Client: My target is a type I restriction enzyme HsdR N-terminal domain-containing protein from Spirosomataceae. How does the starting 80-residue minibinder sit on it?

Target sequence: MDQLNLPSFDYKVKQVNGKPFIFDIIRKKYVSLSPEEWVRQHFIHLLITYYKYPKSLFAVETGMRYNKMARRTDIMILGRDGLPFLLVECKAPTIRISDATFAQISRYHFTIQPKFLAVTNGLQHFCFQALKGQIAYLDDFPIYQPQSDQEVK

Starting binder: QKNFKVFGLSIKEKRYATLQLALGINAPEFLEKKKNGGDKDFLKSLAKNFKENQGIDFSVEELLKKFERFLEKHPKIFKQ

Backbone model:
């Protein structure tokens, strides 16, 4: 597997008919392991372990109409209000992040309206707050703040 | 705080990424303003916001050229 610019984690891999599968702790099942999925699984681990996002806030494919525009390799985190909070577009490490990449993720602003947009190929990482046409580049991902969620209620 | 650094972008990389995303997110309003001759005022406001919020200097002329090129390259993004 490619070496990434992301923290290592204790992943579980098995072979199914000679093809590698990796355990997805959000979906609670093994999924086909591709270079994009390798990046996605590392990024899920990063967000949970280092940015403190609870697993329960990660959206799964089933039951979420927001995901009809999102790809399987995307990561979607919801706020406690049920609205999209952070969307991460995951690319294989061999894919250079370019103008086409940013054009692609700008569509999520109009269709999904996440508070934070991010893209990664596992080597370079970009994160933005995109609100009402204003864009702020962030030097880091937002850290989960459970106290703020409770106070809003 | 984290004990590792995930981000390490240069000023050039930050400016490139910010500009590219801004082109996509702001293109519908740019097109609307262009119809009425308000595109330069819109680009002034956009450049001011980047300077105030991010400390990034974009010239209005640079933004105009970039929006025009973006719309030629990505016409289908904004057809709805």
């Amino acid at each position: 597997m490619d070496q990434l610019n992301l923290p290592s984690f204790d992943y579980k891999v098995k072979q199914v008919n000679g093809k590698p599968f990796i355990f997805d702790i959000i979906r609670k099942k093994y999924v086909s392991l591709s270079p994009e999925e390798w990046v996605r699984q590392h990024f899920i681990h990063l967000l949970i372990t280092y940015y403190k996002y609870p697993k329960s806030l990660f959206a799964v494919e089933t039951g979420m109409r927001y995901n009809k525009m999102a790809r399987r390799t995307d990561i979607m985190i919801l706020g406690r209000d049920g609205l999209p909070f952070l969307l991460v577009e995951c690319k294989a490490p061999t894919i250079r992040i370019s103008d086409a990449t940013f054009a692609q993720i700008s569509r999520y602003h109009f269709t999904i309206q996440p508070k934070f947009l991010a893209v990664t190929n596992g080597l370079q990482h970009f994160c933005f707050q995109a609100l009402k046409g204003q864009i702020a580049y962030l030097d880091d991902f937002p850290i989960y703040q459970p106290q703020s969620d409770q106070e809003v209620k | 705080q984290k004990n590792f650094k995930v981000f390490g972008l240069s000023i050039k990389e930050k400016r490139y990424a910010t500009l590219q995303l801004a082109l996509g997110i702001n293109a519908p309003e740019f097109l609307e303003k262009k119809k009425n001759g308000g595109d330069k005022d819109f680009l002034k406001s956009l450049a001011k916001n980047f300077k105030e919020n991010q400390g990034i200097d974009f010239s209005v002329e640079e933004l105009l050229k970039k929006f025009e090129r973006f719309l030629e390259k990505h016409p289908k993004i904004f057809k709805q």

Consultant: All structures and binding outcomes here are computer predictions, not measurements. The binder's opening loop lies along target Y50, H125 and D139 to F141. Its first helix crosses target F102, F126, F128 and I135, while its third helix and tail reach target D99 and A103. Each trial is compared with the best design so far, the reference.

Client: What does L9→F/A22→E/N26→D do to the binder?

Consultant: Predicted affinity decreases sharply, and the variant has no reliable placement. In the reference, L9 rests against target F126 and Y137, A22 grazes target I135, and N26 hydrogen-bonds to the backbone of target G133. Added bulk or negative charge could be responsible, but the substitutions cannot be separated.

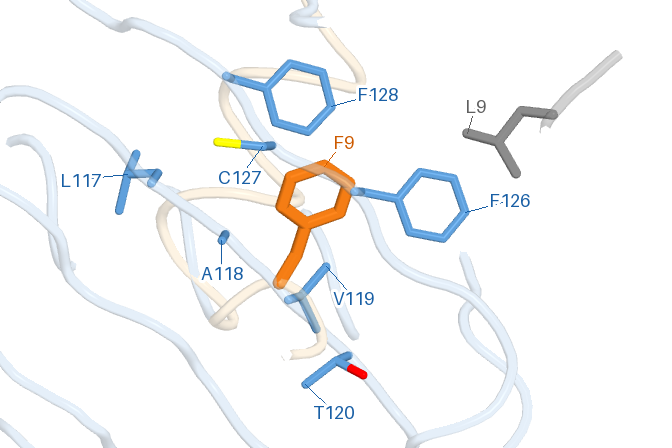
L9→F, laid onto the reference pose near target F126, C127 and F128, with the old side chain gray, the new one orange and target residues blue. Throughout, dashed lines are the polar contacts of just the one model drawn; the text goes by what most predictions agree on, which may be fewer bonds.

Client: And K2→Y, in the opening loop?

Consultant: Computed binding is about the same. Lysine touches target Y51 and forms a salt bridge with target D140, whereas tyrosine leans on target Y50. The aromatic contact may offset the lost charge pair. The reference keeps K2.

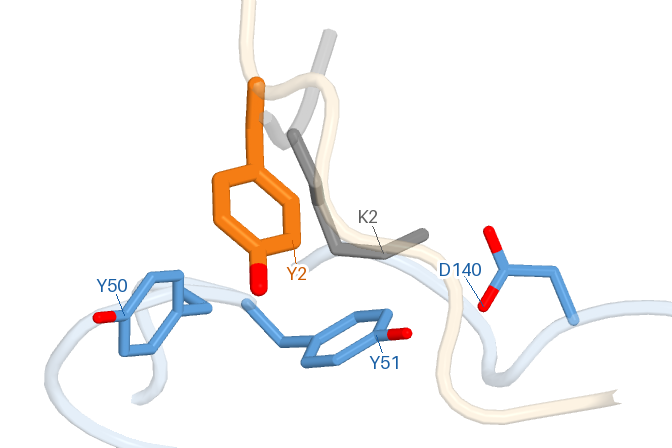
K2→Y beside target Y50, Y51 and D140.

Client: What about N53→E, in the second helix?

Consultant: The predicted effect is neutral. Either side chain only brushes target Q134, so the charge seems to have little to act on. N53 stays.

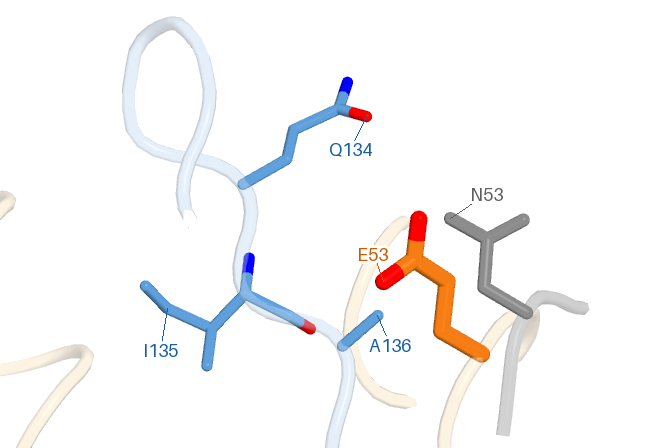
N53→E near target Q134, I135 and A136.

Client: How does I25→Y fare, in the first helix?

Consultant: It is a poorer predicted binder. Isoleucine nestles among target S106, H109, G133 and I135; tyrosine trades S106 for F110. Despite some new contacts nearby, binder E13 and Y16 lose their hydrogen bonds to the target, suggesting that the large ring shifts the helix. I25 stays.

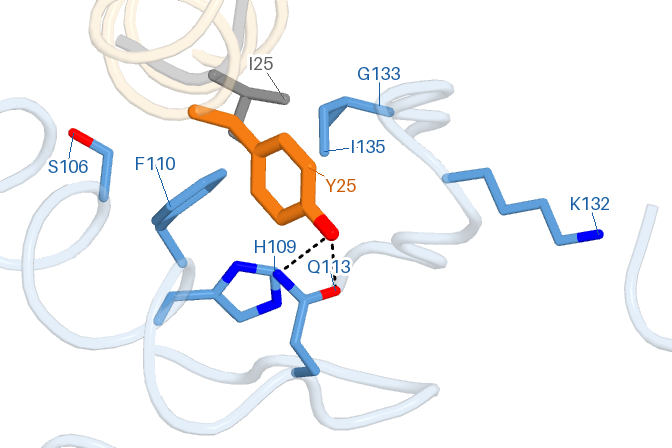
I25→Y among target S106, H109, F110, G133 and I135.

Client: And Q20→M, on the same helix?

Consultant: Computed binding goes up, making this the reference. Both side chains lie against target D99 and F102, but nonpolar methionine probably suits the phenylalanine ring better than an amide does. Binder L21 also gains contact with target L117, and binder F78 with target A103.

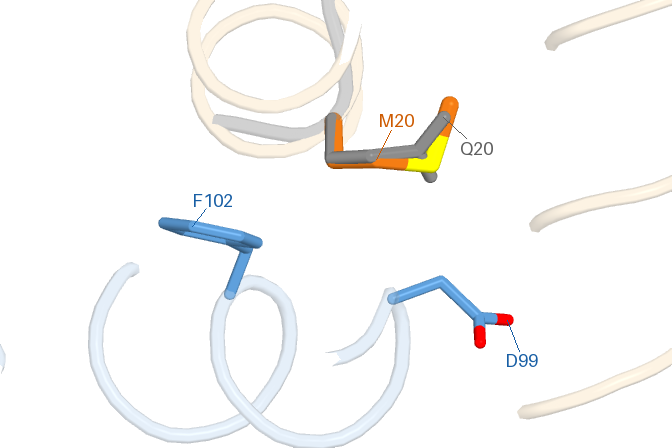
Q20→M against target D99 and F102.

Client: What happens with F4→L/K14→Q/N26→D?

Consultant: The predicted effect is strongly negative, so none is kept. Leucine holds on to target P7 and Y50 but loses L46. Glutamine still touches target Y137 but cannot form lysine's salt bridge with target D139. Aspartate gives up a faint contact with target G133. N26→D has now appeared in two large drops, though never alone.

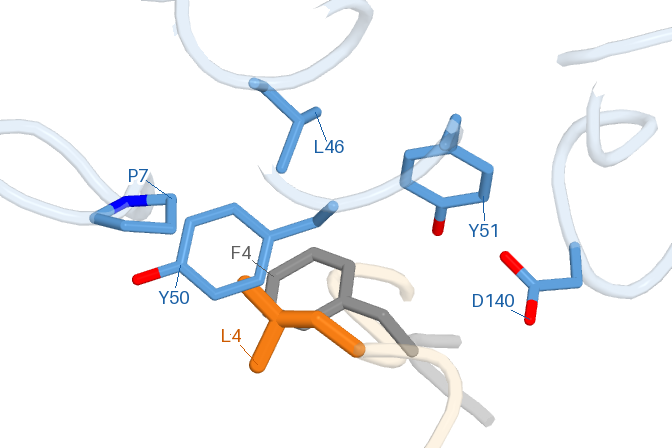
F4→L near target P7, L46 and Y50.

Client: What about V6→I/L21→V/F78→Y?

Consultant: This set is predicted to weaken binding and is dropped. I6 gains target N5 and L6 but loses F141, and Y78 leaves target A103. Valine at 21 no longer reaches target S106 or L117, perhaps underfilling a largely hydrophobic pocket, though any of the substitutions could contribute.

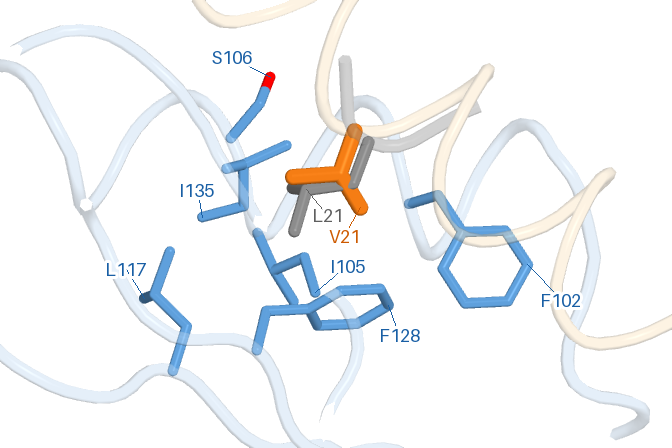
L21→V among target F102, I105, S106, L117, F128 and I135.

Client: And A17→L by itself?

Consultant: Computed binding goes down steeply. Alanine sits against target F102 and F126. Leucine additionally reaches target I97, but binder L9 loses target Y137, L21 loses target L117, and H74 loses a hydrogen bond to target D99. I infer that the space is tight and extra bulk disturbs the fit. A17 stays.

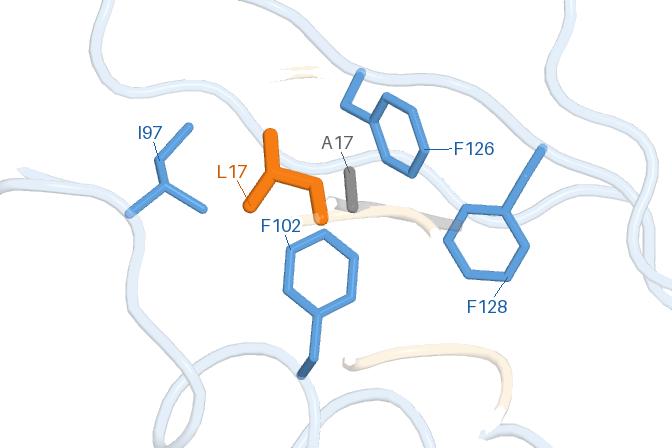
A17→L beside target I97, F102, F126 and F128.

Client: How does Q1→D/Y16→H/A22→P come out?

Consultant: It is a much poorer predicted binder, with no dependable bound arrangement, and is discarded. In the reference, Q1 has no lasting contact, Y16 hydrogen-bonds to the backbone of target D99, and A22 skims target I135. Histidine may be too short for that bond, and proline tends to break helices, but neither explanation is tested alone.

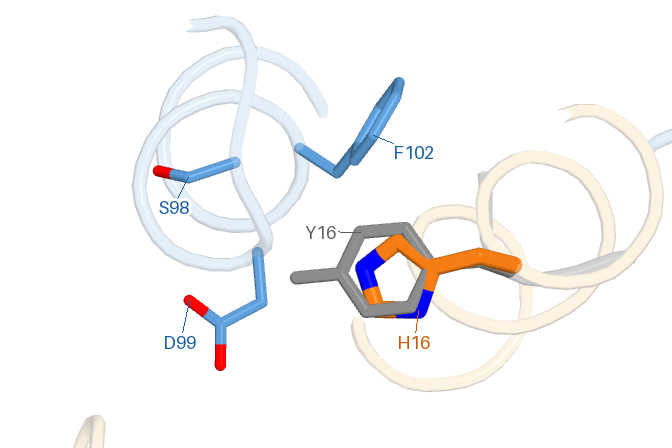
Y16→H near target S98, D99 and F102.

Client: What about I77→Y, in the tail?

Consultant: Predicted affinity increases, and Y77 joins M20 in the reference. Tyrosine keeps isoleucine's contacts with target A103 and R107, adds Q104, and forms a backbone hydrogen bond involving R107. A broad ring with a polar tip plausibly suits this partly polar helix face.

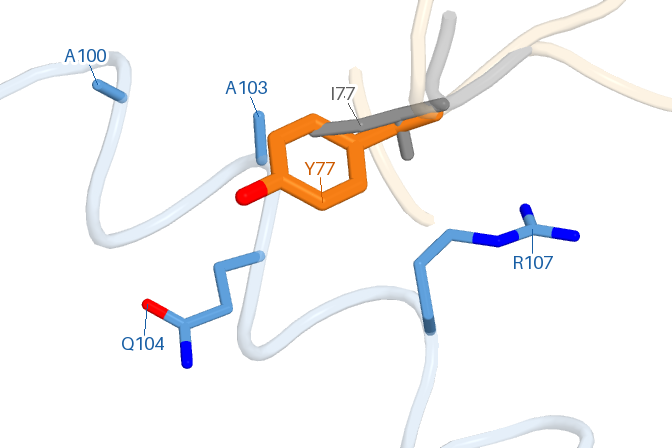
I77→Y beside target A103, Q104 and R107.

Client: And L21→M/I25→L/F70→Y?

Consultant: The predicted effect is large and negative, so the reference stands. The old contacts at these positions survive: M21 adds target F102, L25 adds target A130, and Y70 stays on target A103. Elsewhere, binder H74 loses its hydrogen bond to target D99. That may matter, but the local contacts do not explain the drop.

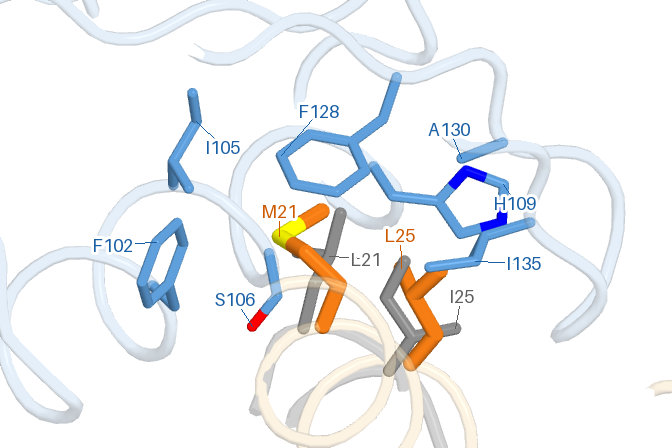
L21→M/I25→L among target F102, I105, H109, F128, A130 and I135.

Client: What does H74→K do, just past the third helix?

Consultant: It is predicted to weaken binding greatly. Histidine hydrogen-bonds to target D99 and touches A100 and A103; lysine retains only A103. Binder K73 also loses its salt bridge with D99. Placing a hydrogen bond precisely seems to matter more here than adding positive charge. H74 stays.

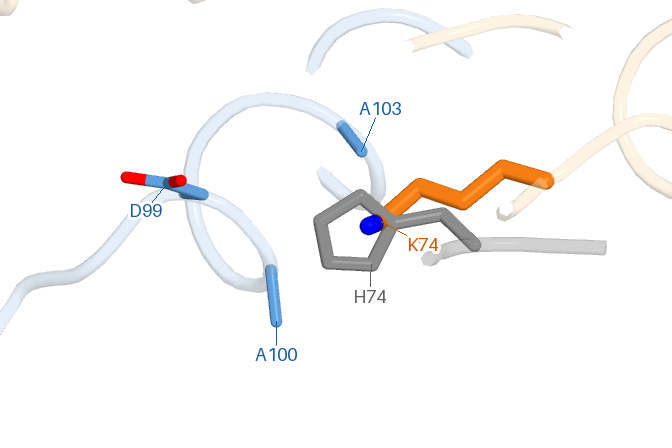
H74→K near target D99, A100 and A103.

Client: And A22→Y, back on the first helix?

Consultant: Predicted affinity is essentially unchanged. Tyrosine makes fuller contact with target I135 than alanine does, so there appears to be room, but no evident benefit. The reference keeps A22.

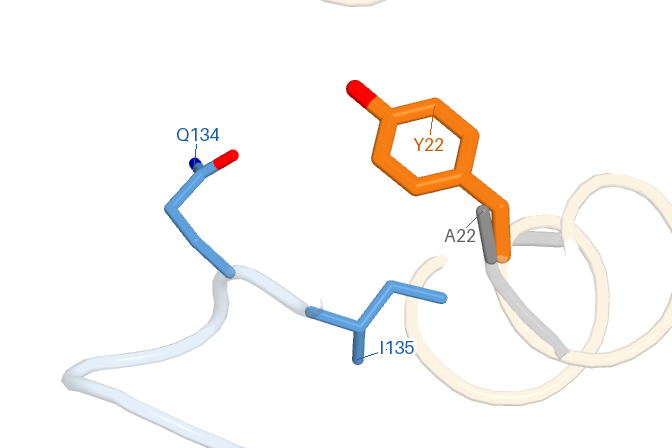
A22→Y beside target Q134 and I135.

Client: What about F4→S?

Consultant: Computed binding holds about level, and F4 is retained. Serine abandons phenylalanine's contacts with target P7 and Y50, so these seem dispensable. That hints that K14→Q or N26→D mattered more than F4→L in their shared trial, although the reference has since changed.

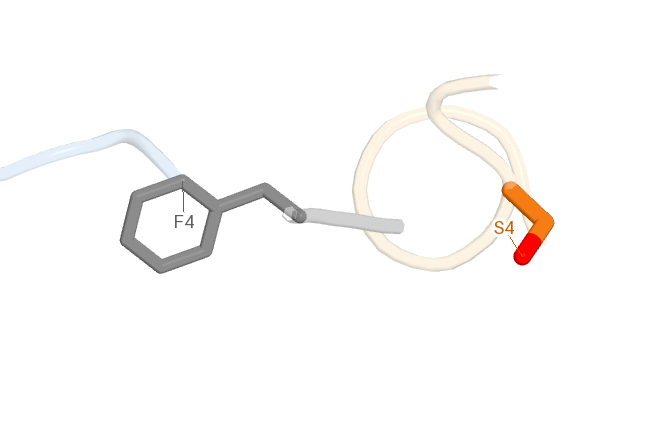
F4→S, with the old binder laid onto the new pose and no target residue close enough to draw.

Client: How does L9→N/E13→R/H74→N fare?

Consultant: It is a better predicted binder, and all three substitutions enter the reference. Leucine at 9 rests on target Q124, F126 and Y137; asparagine keeps F126 and hydrogen-bonds to Y137 and the backbone of H125. R13 preserves glutamate's hydrogen bond to target Q124 and adds one to the backbone of target I97. N74 loses target A100 but, unlike lysine, keeps the bond to D99. The added hydrogen bonds may explain the gain, though no single substitution can be credited.

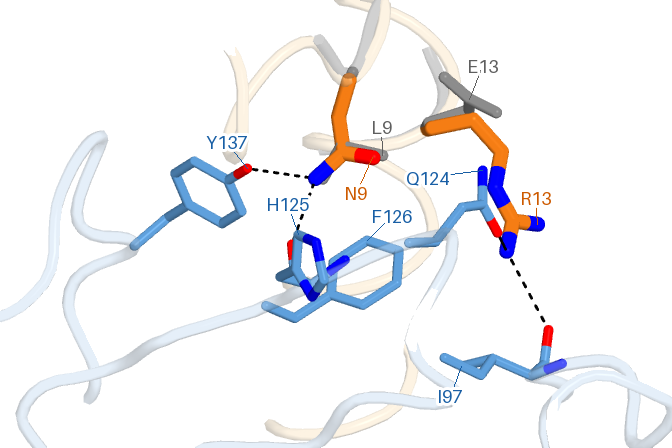
L9→N/E13→R among target I97, Q124, H125, F126 and Y137.

Client: And V6→L/K14→Y/I25→T?

Consultant: Predicted affinity decreases substantially, so the set is dropped. L6 gains target L46 and F141 but loses the backbone bond to target N5. Y14 gains target F126 at the cost of the D139 salt bridge, and T25 trades target S106 for I135. Binder N9 also swaps its bonds to target H125 and Y137 for one to Q124. Disrupted polar pairing is a plausible cause, though the substitutions are not tested separately.

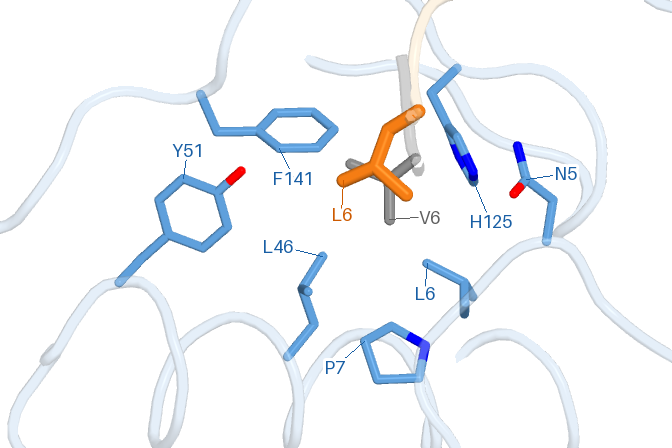
V6→L near target N5, L46, H125 and F141.

Client: Which design comes out best overall?

Consultant: The one carrying L9→N/E13→R/Q20→M/H74→N/I77→Y. It is a far better predicted binder than the start, with a confidently modelled interface.

Final binder: QKNFKVFGNSIKRKRYATLMLALGINAPEFLEKKKNGGDKDFLKSLAKNFKENQGIDFSVEELLKKFERFLEKNPKYFKQ

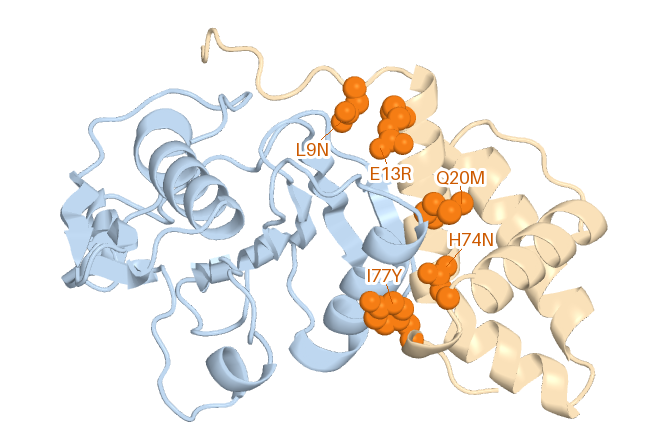
The final complex, with the target pale blue, the binder pale orange and side chains that differ from the start as orange spheres.

Client: So what does this target want from a binder?

Consultant: The predictions favor a closely fitted nonpolar face on the binder's first helix: small A17 against target F102 and F126, M20 over F102, L21 by target I105, F128 and I135, and I25 by target S106 and H109. In the tail, they favor tyrosine at 77 against target A103, Q104 and R107. Binder F7 lies along target H125 and F141, but is never varied.

Around that core, they favor well-placed polar groups: binder N9 and R13, supported only as a set with N74, and K14 paired with target D139. Target D99 is met by binder Y16, K73 and a compact hydrogen-bonding residue at 74, histidine or asparagine.

The clearest things to avoid are leucine at 17, tyrosine at 25 and lysine at 74. Replacing K14 or L21, or placing aspartate at 26 or proline at 22, is suspect only from combined trials. Binder positions 2, 4, 22 and 53 tolerate the single substitutions tried, with no predicted gain.